# Mutating a minibinder against dUTP diphosphatase

The target is dUTP diphosphatase from Eubacteriales.

Target sequence: MTIARFTHVSAEQYTAAMGETRDCLPVTEIPLPRRATKGSAGYDFIAPAETVIPAGGEALIPTGIRAEMEPGWVLMLFPRSSLGFRTGVRLSNTTGIIDGDYAFAANEGHIMVKLRNPSAQEVVIRRGERFCQGVFVPFGTAEEPETTEERTGGFGSTGA

Starting minibinder: DNGGFSRRELEMMFRAGMKAYEFPAKLAEQIIAKATPEQLYAAIKVMSDSATGDQRREFLRLLAEQ

The predicted pose of the binder on its target:
Amino acid sequence: MTIARFTHVSAEQYTAAMGETRDCLPVTEIPLPRRATKGSAGYDFIAPAETVIPAGGEALIPTGIRAEMEPGWVLMLFPRSSLGFRTGVRLSNTTGIIDGDYAFAANEGHIMVKLRNPSAQEVVIRRGERFCQGVFVPFGTAEEPETTEERTGGFGSTGA
Amino acid sequence: DNGGFSRRELEMMFRAGMKAYEFPAKLAEQIIAKATPEQLYAAIKVMSDSATGDQRREFLRLLAEQ
């Protein structure tokens, strides 16, 4: 059962998001997220460029990836397996939930992952390294009054 | 695969995981309302494998309160 599709964002959107980052993969060469095995729930994202997360600091990783999904699904993002436990790195809670509306945002639904490093040691994520995984989960909605979209629950506003 | 856990156990674990990750409680309930035991278990596994030490301790603390 297929409920979602990953694609690349445009070269224009990707280049704008990467800014002055050097030695990044061209957007078309970024592997689309895939599961490590048929039984895995997580879809692995790779870092398009080397990223240093300073001790006590944060870094933003533009992934070059866009996700389209059927209505009633969200994509939840997490550090790749064991990374959080080994290093203390975690996602900023504002970038960990991607809903279906995000794909149609002005930035083309460009998934951007913000990582926090509360430890005393910097963390380096190398270009081409798997660093984040996504899990698709379905969700139900409550009956809502007829109003503006900003009242349709909190998860849409927390997607990156 | 639901890991041999009951639906109630999976819901409790999922709520605790979502809270330890500081995801909204409303979203956790919306997912629980729709997700199968297998989907909940899969998400719980990913949360467990990805957790920081602090998140893991909080998860276990939350489960002990239930």
């Amino acid at each position: 059962m297929t409920i979602a599709r990953f694609t690349h964002v445009s070269a224009e959107q990707y280049t704008a998001a990467m800014g002055e980052t050097r030695d990044c993969l061209p957007v078309t060469e970024i592997p689309l997220p895939r599961r490590a095995t048929k039984g895995s729930a997580g879809y692995d994202f790779i870092a398009p460029a080397e990223t240093v997360i300073p001790a006590g600091g944060e870094a933003l990783i533009p992934t070059g990836i866009r996700a389209e999904m059927e209505p009633g699904w969200v994509l939840m993002l997490f550090p790749r397996s064991s990374l959080g436990f080994r290093t203390g790195v975690r996602l900023s809670n504002t970038t960990g939930i991607i809903d279906g509306d995000y794909a149609f945002a002005a930035n083309e639904g460009h998934i951007m992952v913000k990582l926090r490093n509360p430890s005393a040691q910097e963390v380096v994520i190398r270009r081409g390294e798997r660093f984040c995984q996504g899990v698709f989960v379905p969700f139900g909605t409550a009956e809502e009054p007829e109003t503006t979209e900003e009242r349709t629950g909190g998860f849409g506003s927390t997607g990156a | 695969d639901n890991g041999g856990f009951s639906r109630r156990e999976l819901e409790m674990m999922f709520r605790a995981g979502m809270k330890a990750y500081e995801f909204p409680a409303k979203l956790a309930e919306q997912i629980i309302a729709k997700a199968t035991p297998e989907q909940l278990y899969a998400a719980i596994k990913v949360m467990s494998d990805s957790a920081t030490g602090d998140q893991r301790r909080e998860f276990l603390r939350l489960l002990a309160e239930q």

All structures and binding outcomes here are computed, and none has been checked by experiment.

## A51L

Binder Ala51, in a loop, forms a backbone hydrogen bond with target Phe85. In silico, the A51L variant's affinity declines relative to the starting design.

Leu51 only grazes target Gly84 and Phe85. Binder Val46 gains contact with target Ala41, but the backbone bonds from binder positions 49 and 51 to target Ser82 and Phe85 disappear. The larger side chain probably displaces the loop.

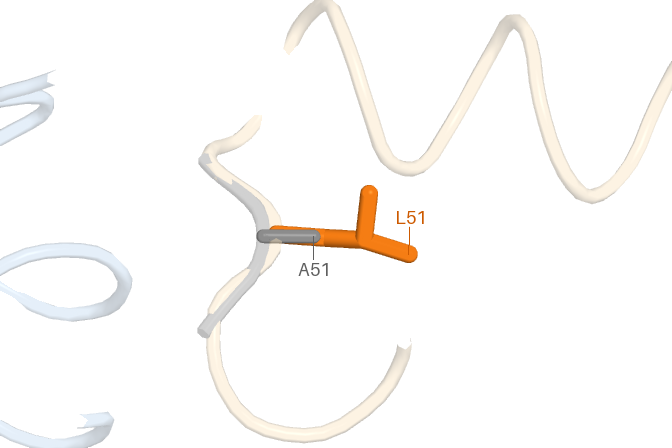
Close-up of A51L, with the old side chain gray and the new one orange; target residues, blue in these views, are too distant to appear here. Each close-up shows one of several predicted models, with close polar atoms joined by dashes; the text follows the consensus of the predictions, so the two can differ.

## E22D+K34L+M47I

Binder Glu22, in a loop, forms a salt bridge with target Arg90. The binder's Lys34 (helix 2) rests on target Pro138 and Phe139, and its Met47 (helix 3) on target Phe78. Predicted affinity after E22D+K34L+M47I stands far below that of the starting design.

No reliable binding pose emerges. The shorter aspartate may not reach the arginine, or branched isoleucine may fit poorly, but the mutations cannot be judged separately.

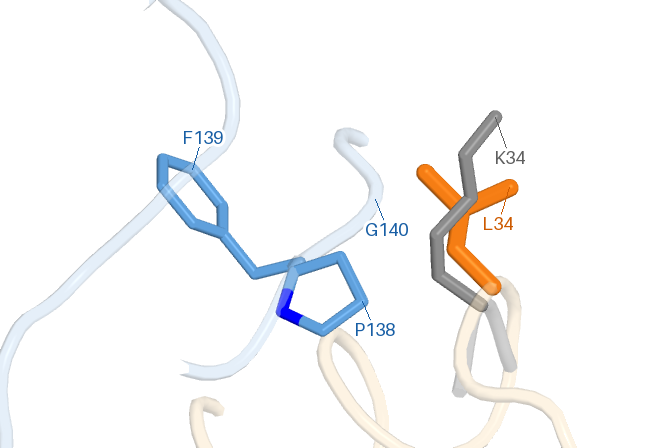
K34L with target Pro138, Phe139 and Gly140.

## Y21H

Binder Tyr21, in helix 1, lies against target Phe78. The Y21H variant's affinity is estimated to be higher than that of the starting design, so it becomes the best design so far and His21 is carried forward.

Histidine keeps the Phe78 contact, while binder Ser50 loses its hydrogen bonds to target Gln133 and the Pro79 backbone. A smaller ring may fit more comfortably, though the contacts do not explain the gain.

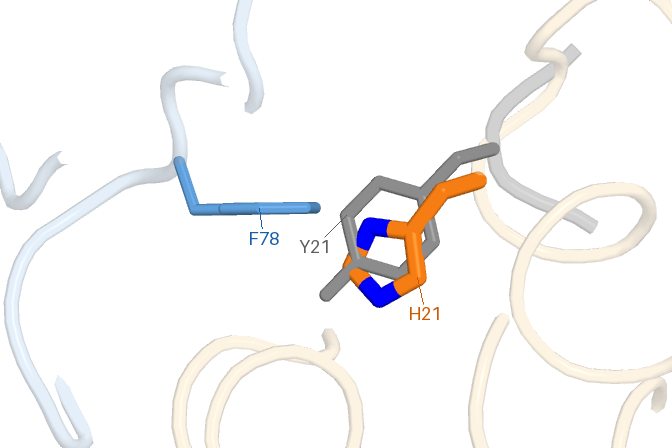
Y21H with target Phe78.

## M18L+S50I+R56A

The binder's Met18 (helix 1), Ser50 (helix 3) and Arg56 (helix 4) touch target Met76, Pro79 and Phe85, respectively. In silico, affinity falls sharply relative to the best design so far.

The complex has no dependable pose. Isoleucine could crowd position 50 and alanine gives up arginine's reach, but neither effect is isolated.

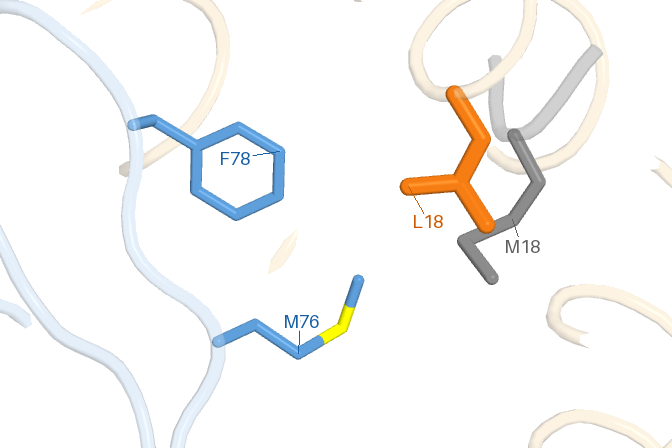
M18L with target Met76 and Phe78.

## Q30I+I31L+S50A

Binder Gln30, in helix 2, lies against target Gly140 and hydrogen-bonds to its backbone through both main chain and side chain. The binder's Ile31 touches target Val137, and its Ser50 touches target Pro79. Computed affinity after these mutations stands well below that of the best design so far.

The binder's placement becomes uncertain. Losing the Gln30 amide is one plausible cause among the three changes.

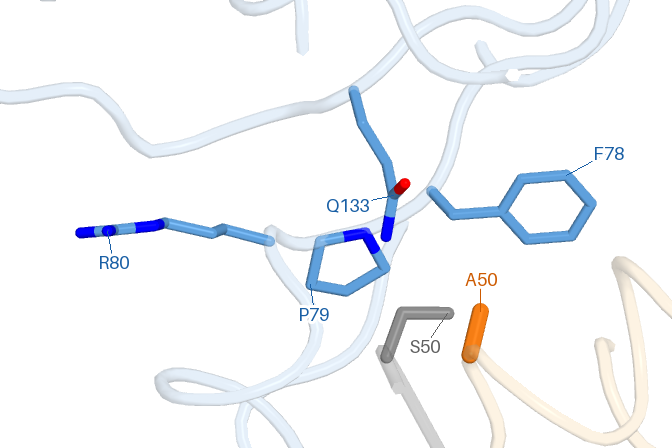
S50A with target Phe78, Pro79, Arg80 and Gln133.

## E22S+A35L+A42I

Binder Glu22 pairs with target Arg90. The binder's Ala35, in a loop, meets target Pro138, and its Ala42, in helix 3, just brushes target Ala41. This variant's affinity is estimated to be much lower than that of the best design so far.

No convincing pose is found. Serine cannot form the salt bridge, and both alanine sites gain bulk, so lost charge or crowding could be responsible.

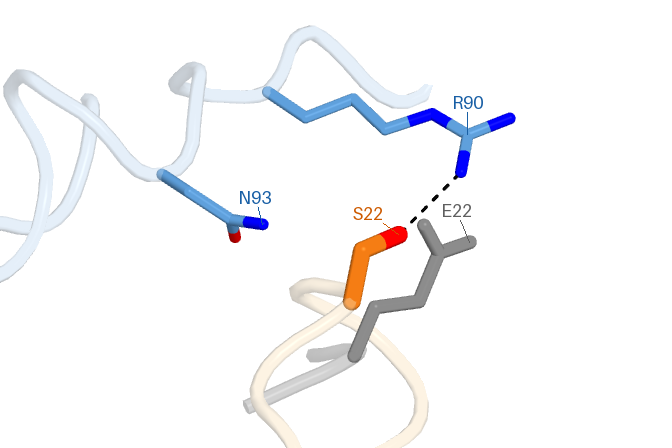
E22S with target Arg90 and Asn93.

## Q30R+M47G+A51V

The binder's Gln30 and Ala51 hydrogen-bond to the backbone of target Gly140 and Phe85, respectively, and its Met47 covers target Phe78. In silico, affinity drops steeply from that of the best design so far.

The model cannot place the binder reliably. Glycine removes a hydrophobic side chain and tends to destabilize helices, although the other mutations may also contribute.

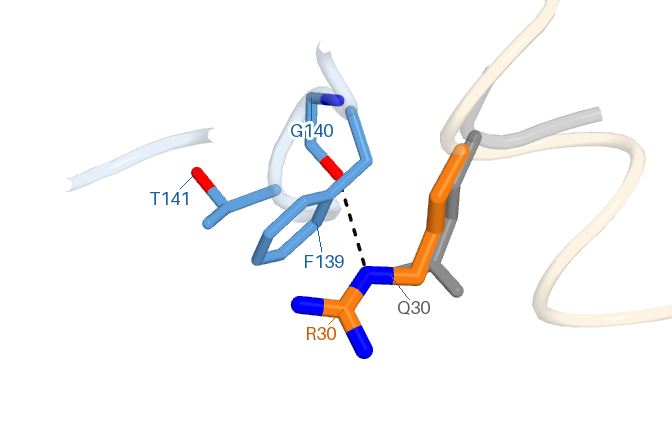
Q30R with target Phe139, Gly140 and Thr141.

## E22F+Q30E+Q39I

The binder's Glu22 pairs with target Arg90, its Gln30 bonds to target Gly140, and its Gln39 (helix 3) touches target Pro138. Predicted affinity after E22F+Q30E+Q39I stands below that of the best design so far.

Binder Phe22 trades the salt bridge for packing on target Thr94. Glu30 keeps the main-chain bond to Gly140 but loses the side-chain one, as expected of a carboxylate that cannot donate hydrogen bonds. Ile39 touches target Trp73, Val137 and Pro138. The added packing apparently fails to repay the lost polar interactions.

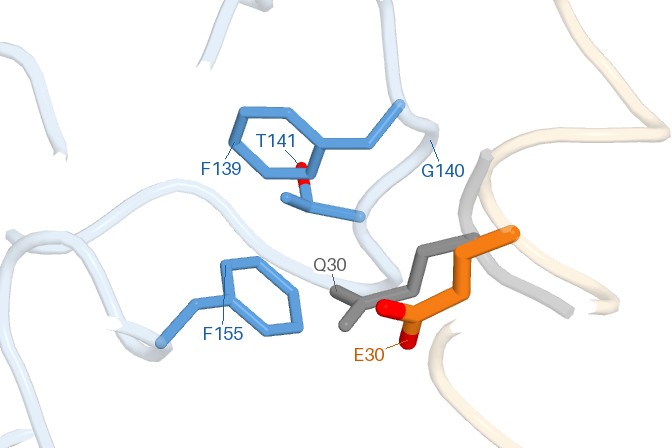
Q30E with target Phe139, Gly140, Thr141 and Phe155.

## L27K+K34R+V46T

In helix 2, the binder's Leu27 meets target Ile97, and its Lys34 meets target Pro138 and Phe139. Binder Val46, in helix 3, sits against target Phe78, Gln133 and Val135. Affinity is estimated to be far lower than that of the best design so far.

There is no trustworthy pose. Placing charged and polar groups at positions 27 and 46, against largely nonpolar surface, is a likely but unisolated cause.

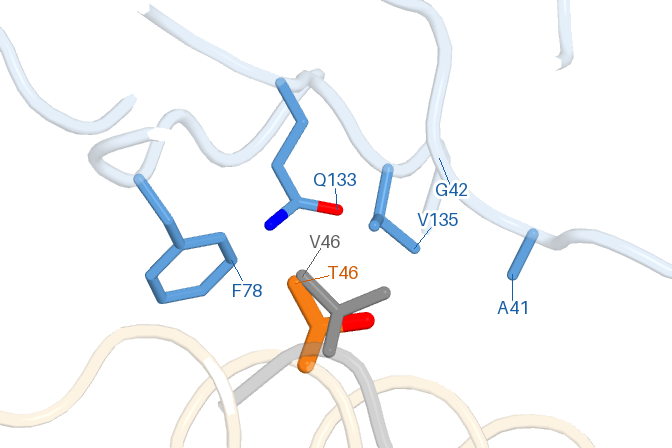
V46T with target Ala41, Gly42, Phe78, Gln133 and Val135.

## T52S

Binder Thr52, in a loop, nestles against target Gly84 and Gly88. In silico, the T52S variant's affinity declines relative to the best design so far.

Ser52 only skims those glycines and target Arg90, while binder Glu22 gains a salt bridge to target Arg116. Threonine's methyl group probably fills space left open by the glycines.

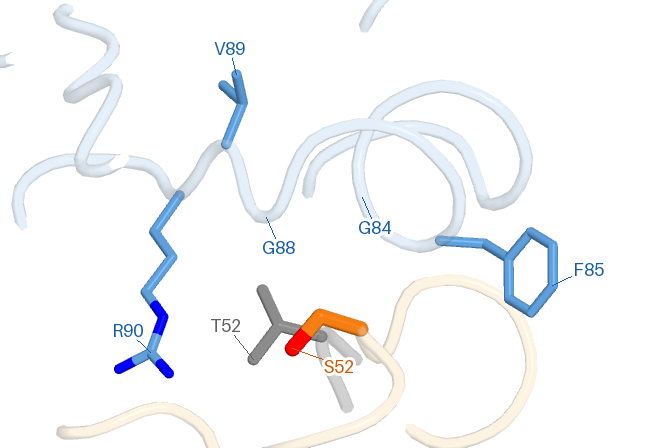
T52S with target Gly84, Phe85, Gly88, Val89 and Arg90.

## Q39F

Binder Gln39 rests on target Pro138. Modelled affinity after Q39F stands far below that of the best design so far.

This mutation alone leaves the pose unresolved. Because isoleucine was accommodated here, the ring's size and rigidity seem likelier problems than its hydrophobicity.

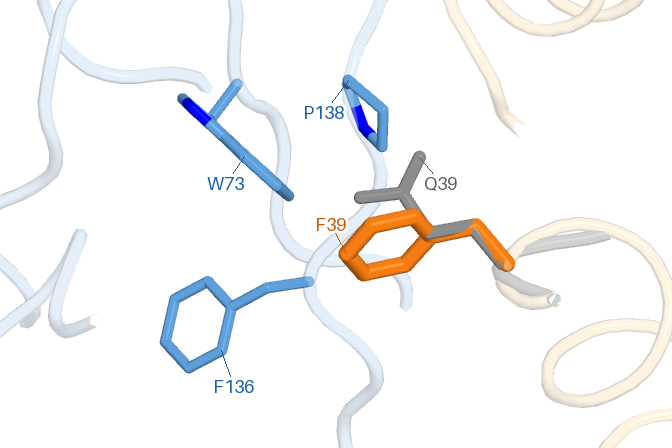
Q39F with target Trp73, Phe136 and Pro138.

## V46Q

Binder Val46 contacts target Phe78, Gln133 and Val135. The V46Q variant's affinity is estimated to be much lower than that of the best design so far.

Gln46 keeps those neighbors and adds a hydrogen bond to Gln133, and binder Ser50 regains its bond to the target Pro79 backbone. The contacts alone do not explain the loss. Burying a longer, polar side chain may cost more than the bonds return.

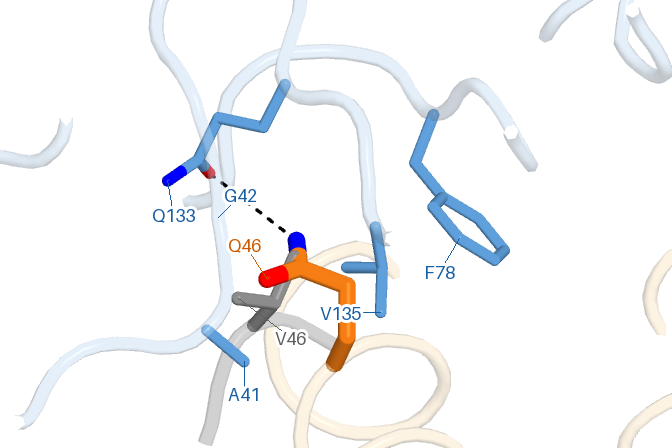
V46Q with target Ala41, Gly42, Phe78, Gln133 and Val135.

## Q30L

Binder Gln30 hydrogen-bonds to the backbone of target Gly140. In silico, the Q30L variant's affinity declines sharply relative to the best design so far.

No credible pose remains. Leucine cannot make the side-chain bond, but glutamate also lacked it and kept a pose. The site therefore seems to prefer a polar, glutamine-shaped residue, beyond that bond alone.

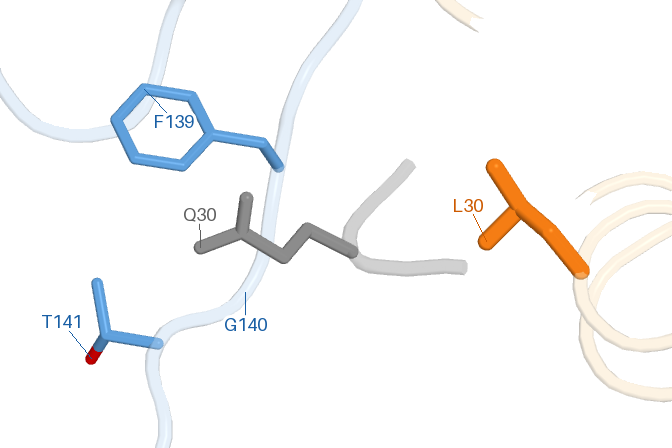
Q30L, laid onto the earlier design's pose, with target Phe139, Gly140 and Thr141.

## K34E

Binder Lys34 lies across target Pro138 and Phe139. Predicted affinity after K34E stands level with that of the best design so far, which is retained.

Glu34 keeps both contacts and also touches target Gly140. Tolerance of a charge reversal suggests that the packing comes from the part of the residue nearest the backbone.

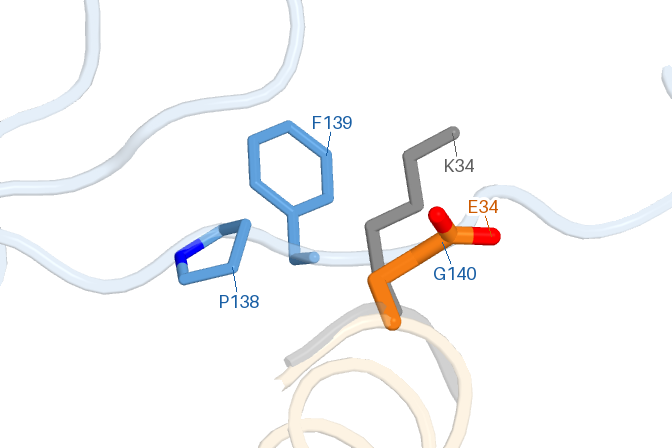
K34E with target Pro138, Phe139 and Gly140.

## S50F

Binder Ser50 touches target Pro79. The S50F variant's affinity is estimated to be far lower than that of the best design so far.

Phe50 reaches target Phe78, Pro79, Arg80 and Gln133, and binder Glu22 gains a salt bridge to target Arg116. More contacts need not mean a better fit: the ring may strain a close approach suited to serine.

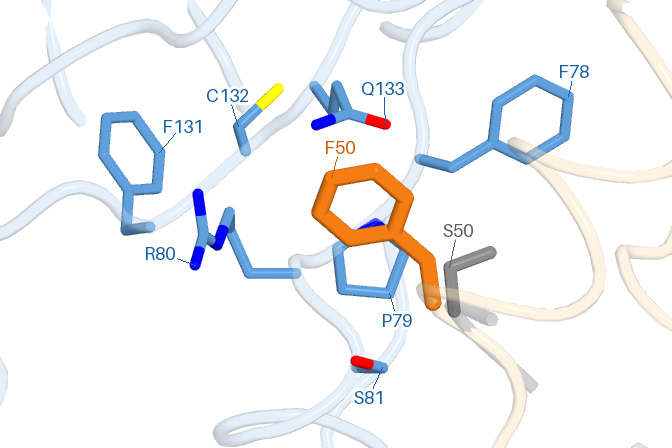
S50F with target Phe78, Pro79, Arg80, Ser81, Phe131, Cys132 and Gln133.

## Q39E

Binder Gln39 sits against target Pro138. In silico, the Q39E variant's affinity is on par with the best design so far, and the mutation is not kept.

Glu39 preserves the contact. Since glutamate closely matches glutamine in shape, fit appears to matter more than charge here.

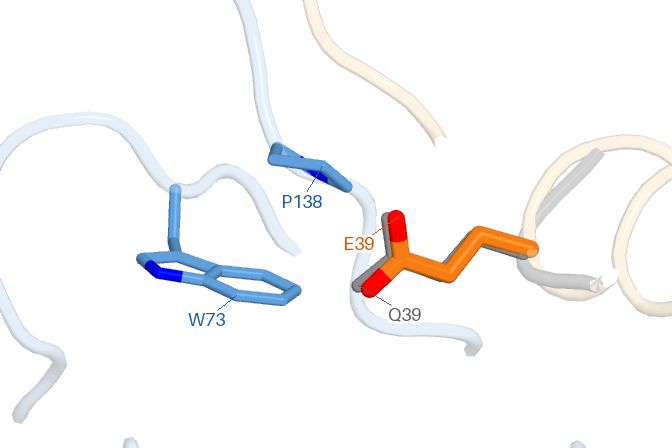
Q39E with target Trp73 and Pro138.

## H21R+E22Q+Q30R

The binder's His21, Glu22 and Gln30 engage target Phe78, Arg90 and Gly140, respectively. Computed affinity after H21R+E22Q+Q30R stands well below that of the best design so far.

The pose is again uncertain. A ring, a negative charge and the amide at position 30 are all replaced, so no single cause can be assigned.

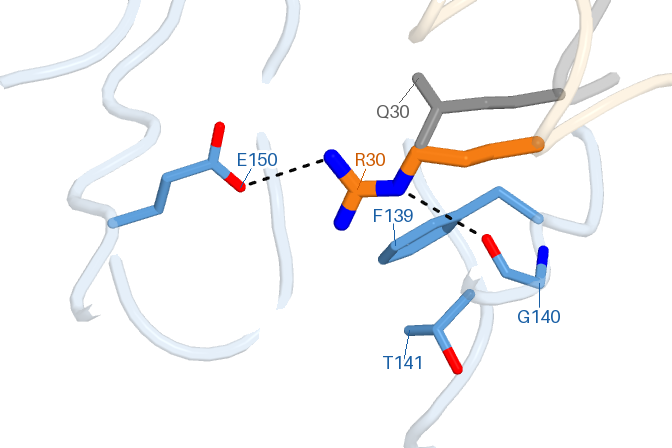
Q30R with target Phe139, Gly140, Thr141 and Glu150.

## K19R+F23L+K34A

Binder Lys19, in helix 1, has no lasting target contact. The binder's Phe23, in a loop, touches target Phe78, Gly96 and Ile97, and its Lys34 touches target Pro138 and Phe139. This variant's affinity is estimated to be higher than that of the best design so far, and all three mutations are kept.

Arg19 likewise makes no steady contact. Leu23 retains Phe78 and Ile97 but leaves Gly96, and Ala34 keeps both of lysine's partners. Binder Phe14 now reaches target Met76. Smaller side chains may let the helices settle more closely, but the credit cannot be divided.

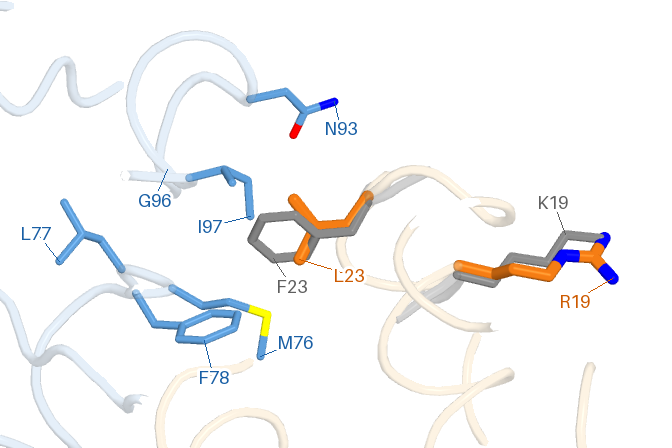
F23L and K19R with target Met76, Leu77, Phe78, Asn93, Gly96 and Ile97.

## The resulting design

The best design overall is K19R+Y21H+F23L+K34A, with a confidently modelled interface and better predicted affinity than the start.

Its sequence: DNGGFSRRELEMMFRAGMRAHELPAKLAEQIIAAATPEQLYAAIKVMSDSATGDQRREFLRLLAEQ

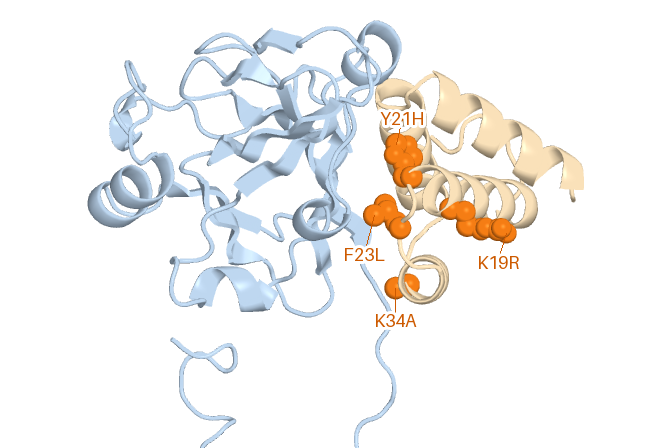
The whole final complex, with the target pale blue, the binder pale orange and the side chains that differ from the start as orange spheres.

## What the target asks of a binder

The predictions favor moderately sized side chains over the target's nonpolar patch of Met76, Phe78, Ile97, Val135 and Val137. The binder covers it with Phe14, Met18, His21, Leu23, Leu27, Ile31, Val46 and Met47. Single mutations support histidine over tyrosine at 21 and valine over glutamine at 46; evidence for the rest is less direct.

Around this patch, they favor binder Gln30 against the target Gly140 backbone and, more tentatively, binder Glu22 paired with target Arg90. Along target residues 79 to 88, compact binder Ser50, Ala51 and Thr52 fit well, with backbone bonds from binder positions 49 and 51 to target Ser82 and Phe85. Near target Pro138, binder position 34 accepts either charge or alanine, and position 39 accepts glutamine or glutamate.

The changes to avoid, as modelled, are phenylalanine at binder position 39 or 50, leucine at 30 or 51, glutamine at 46, and trimming Thr52 to serine. Against this surface, the predictions favor a close, uncrowded fit over extra contacts.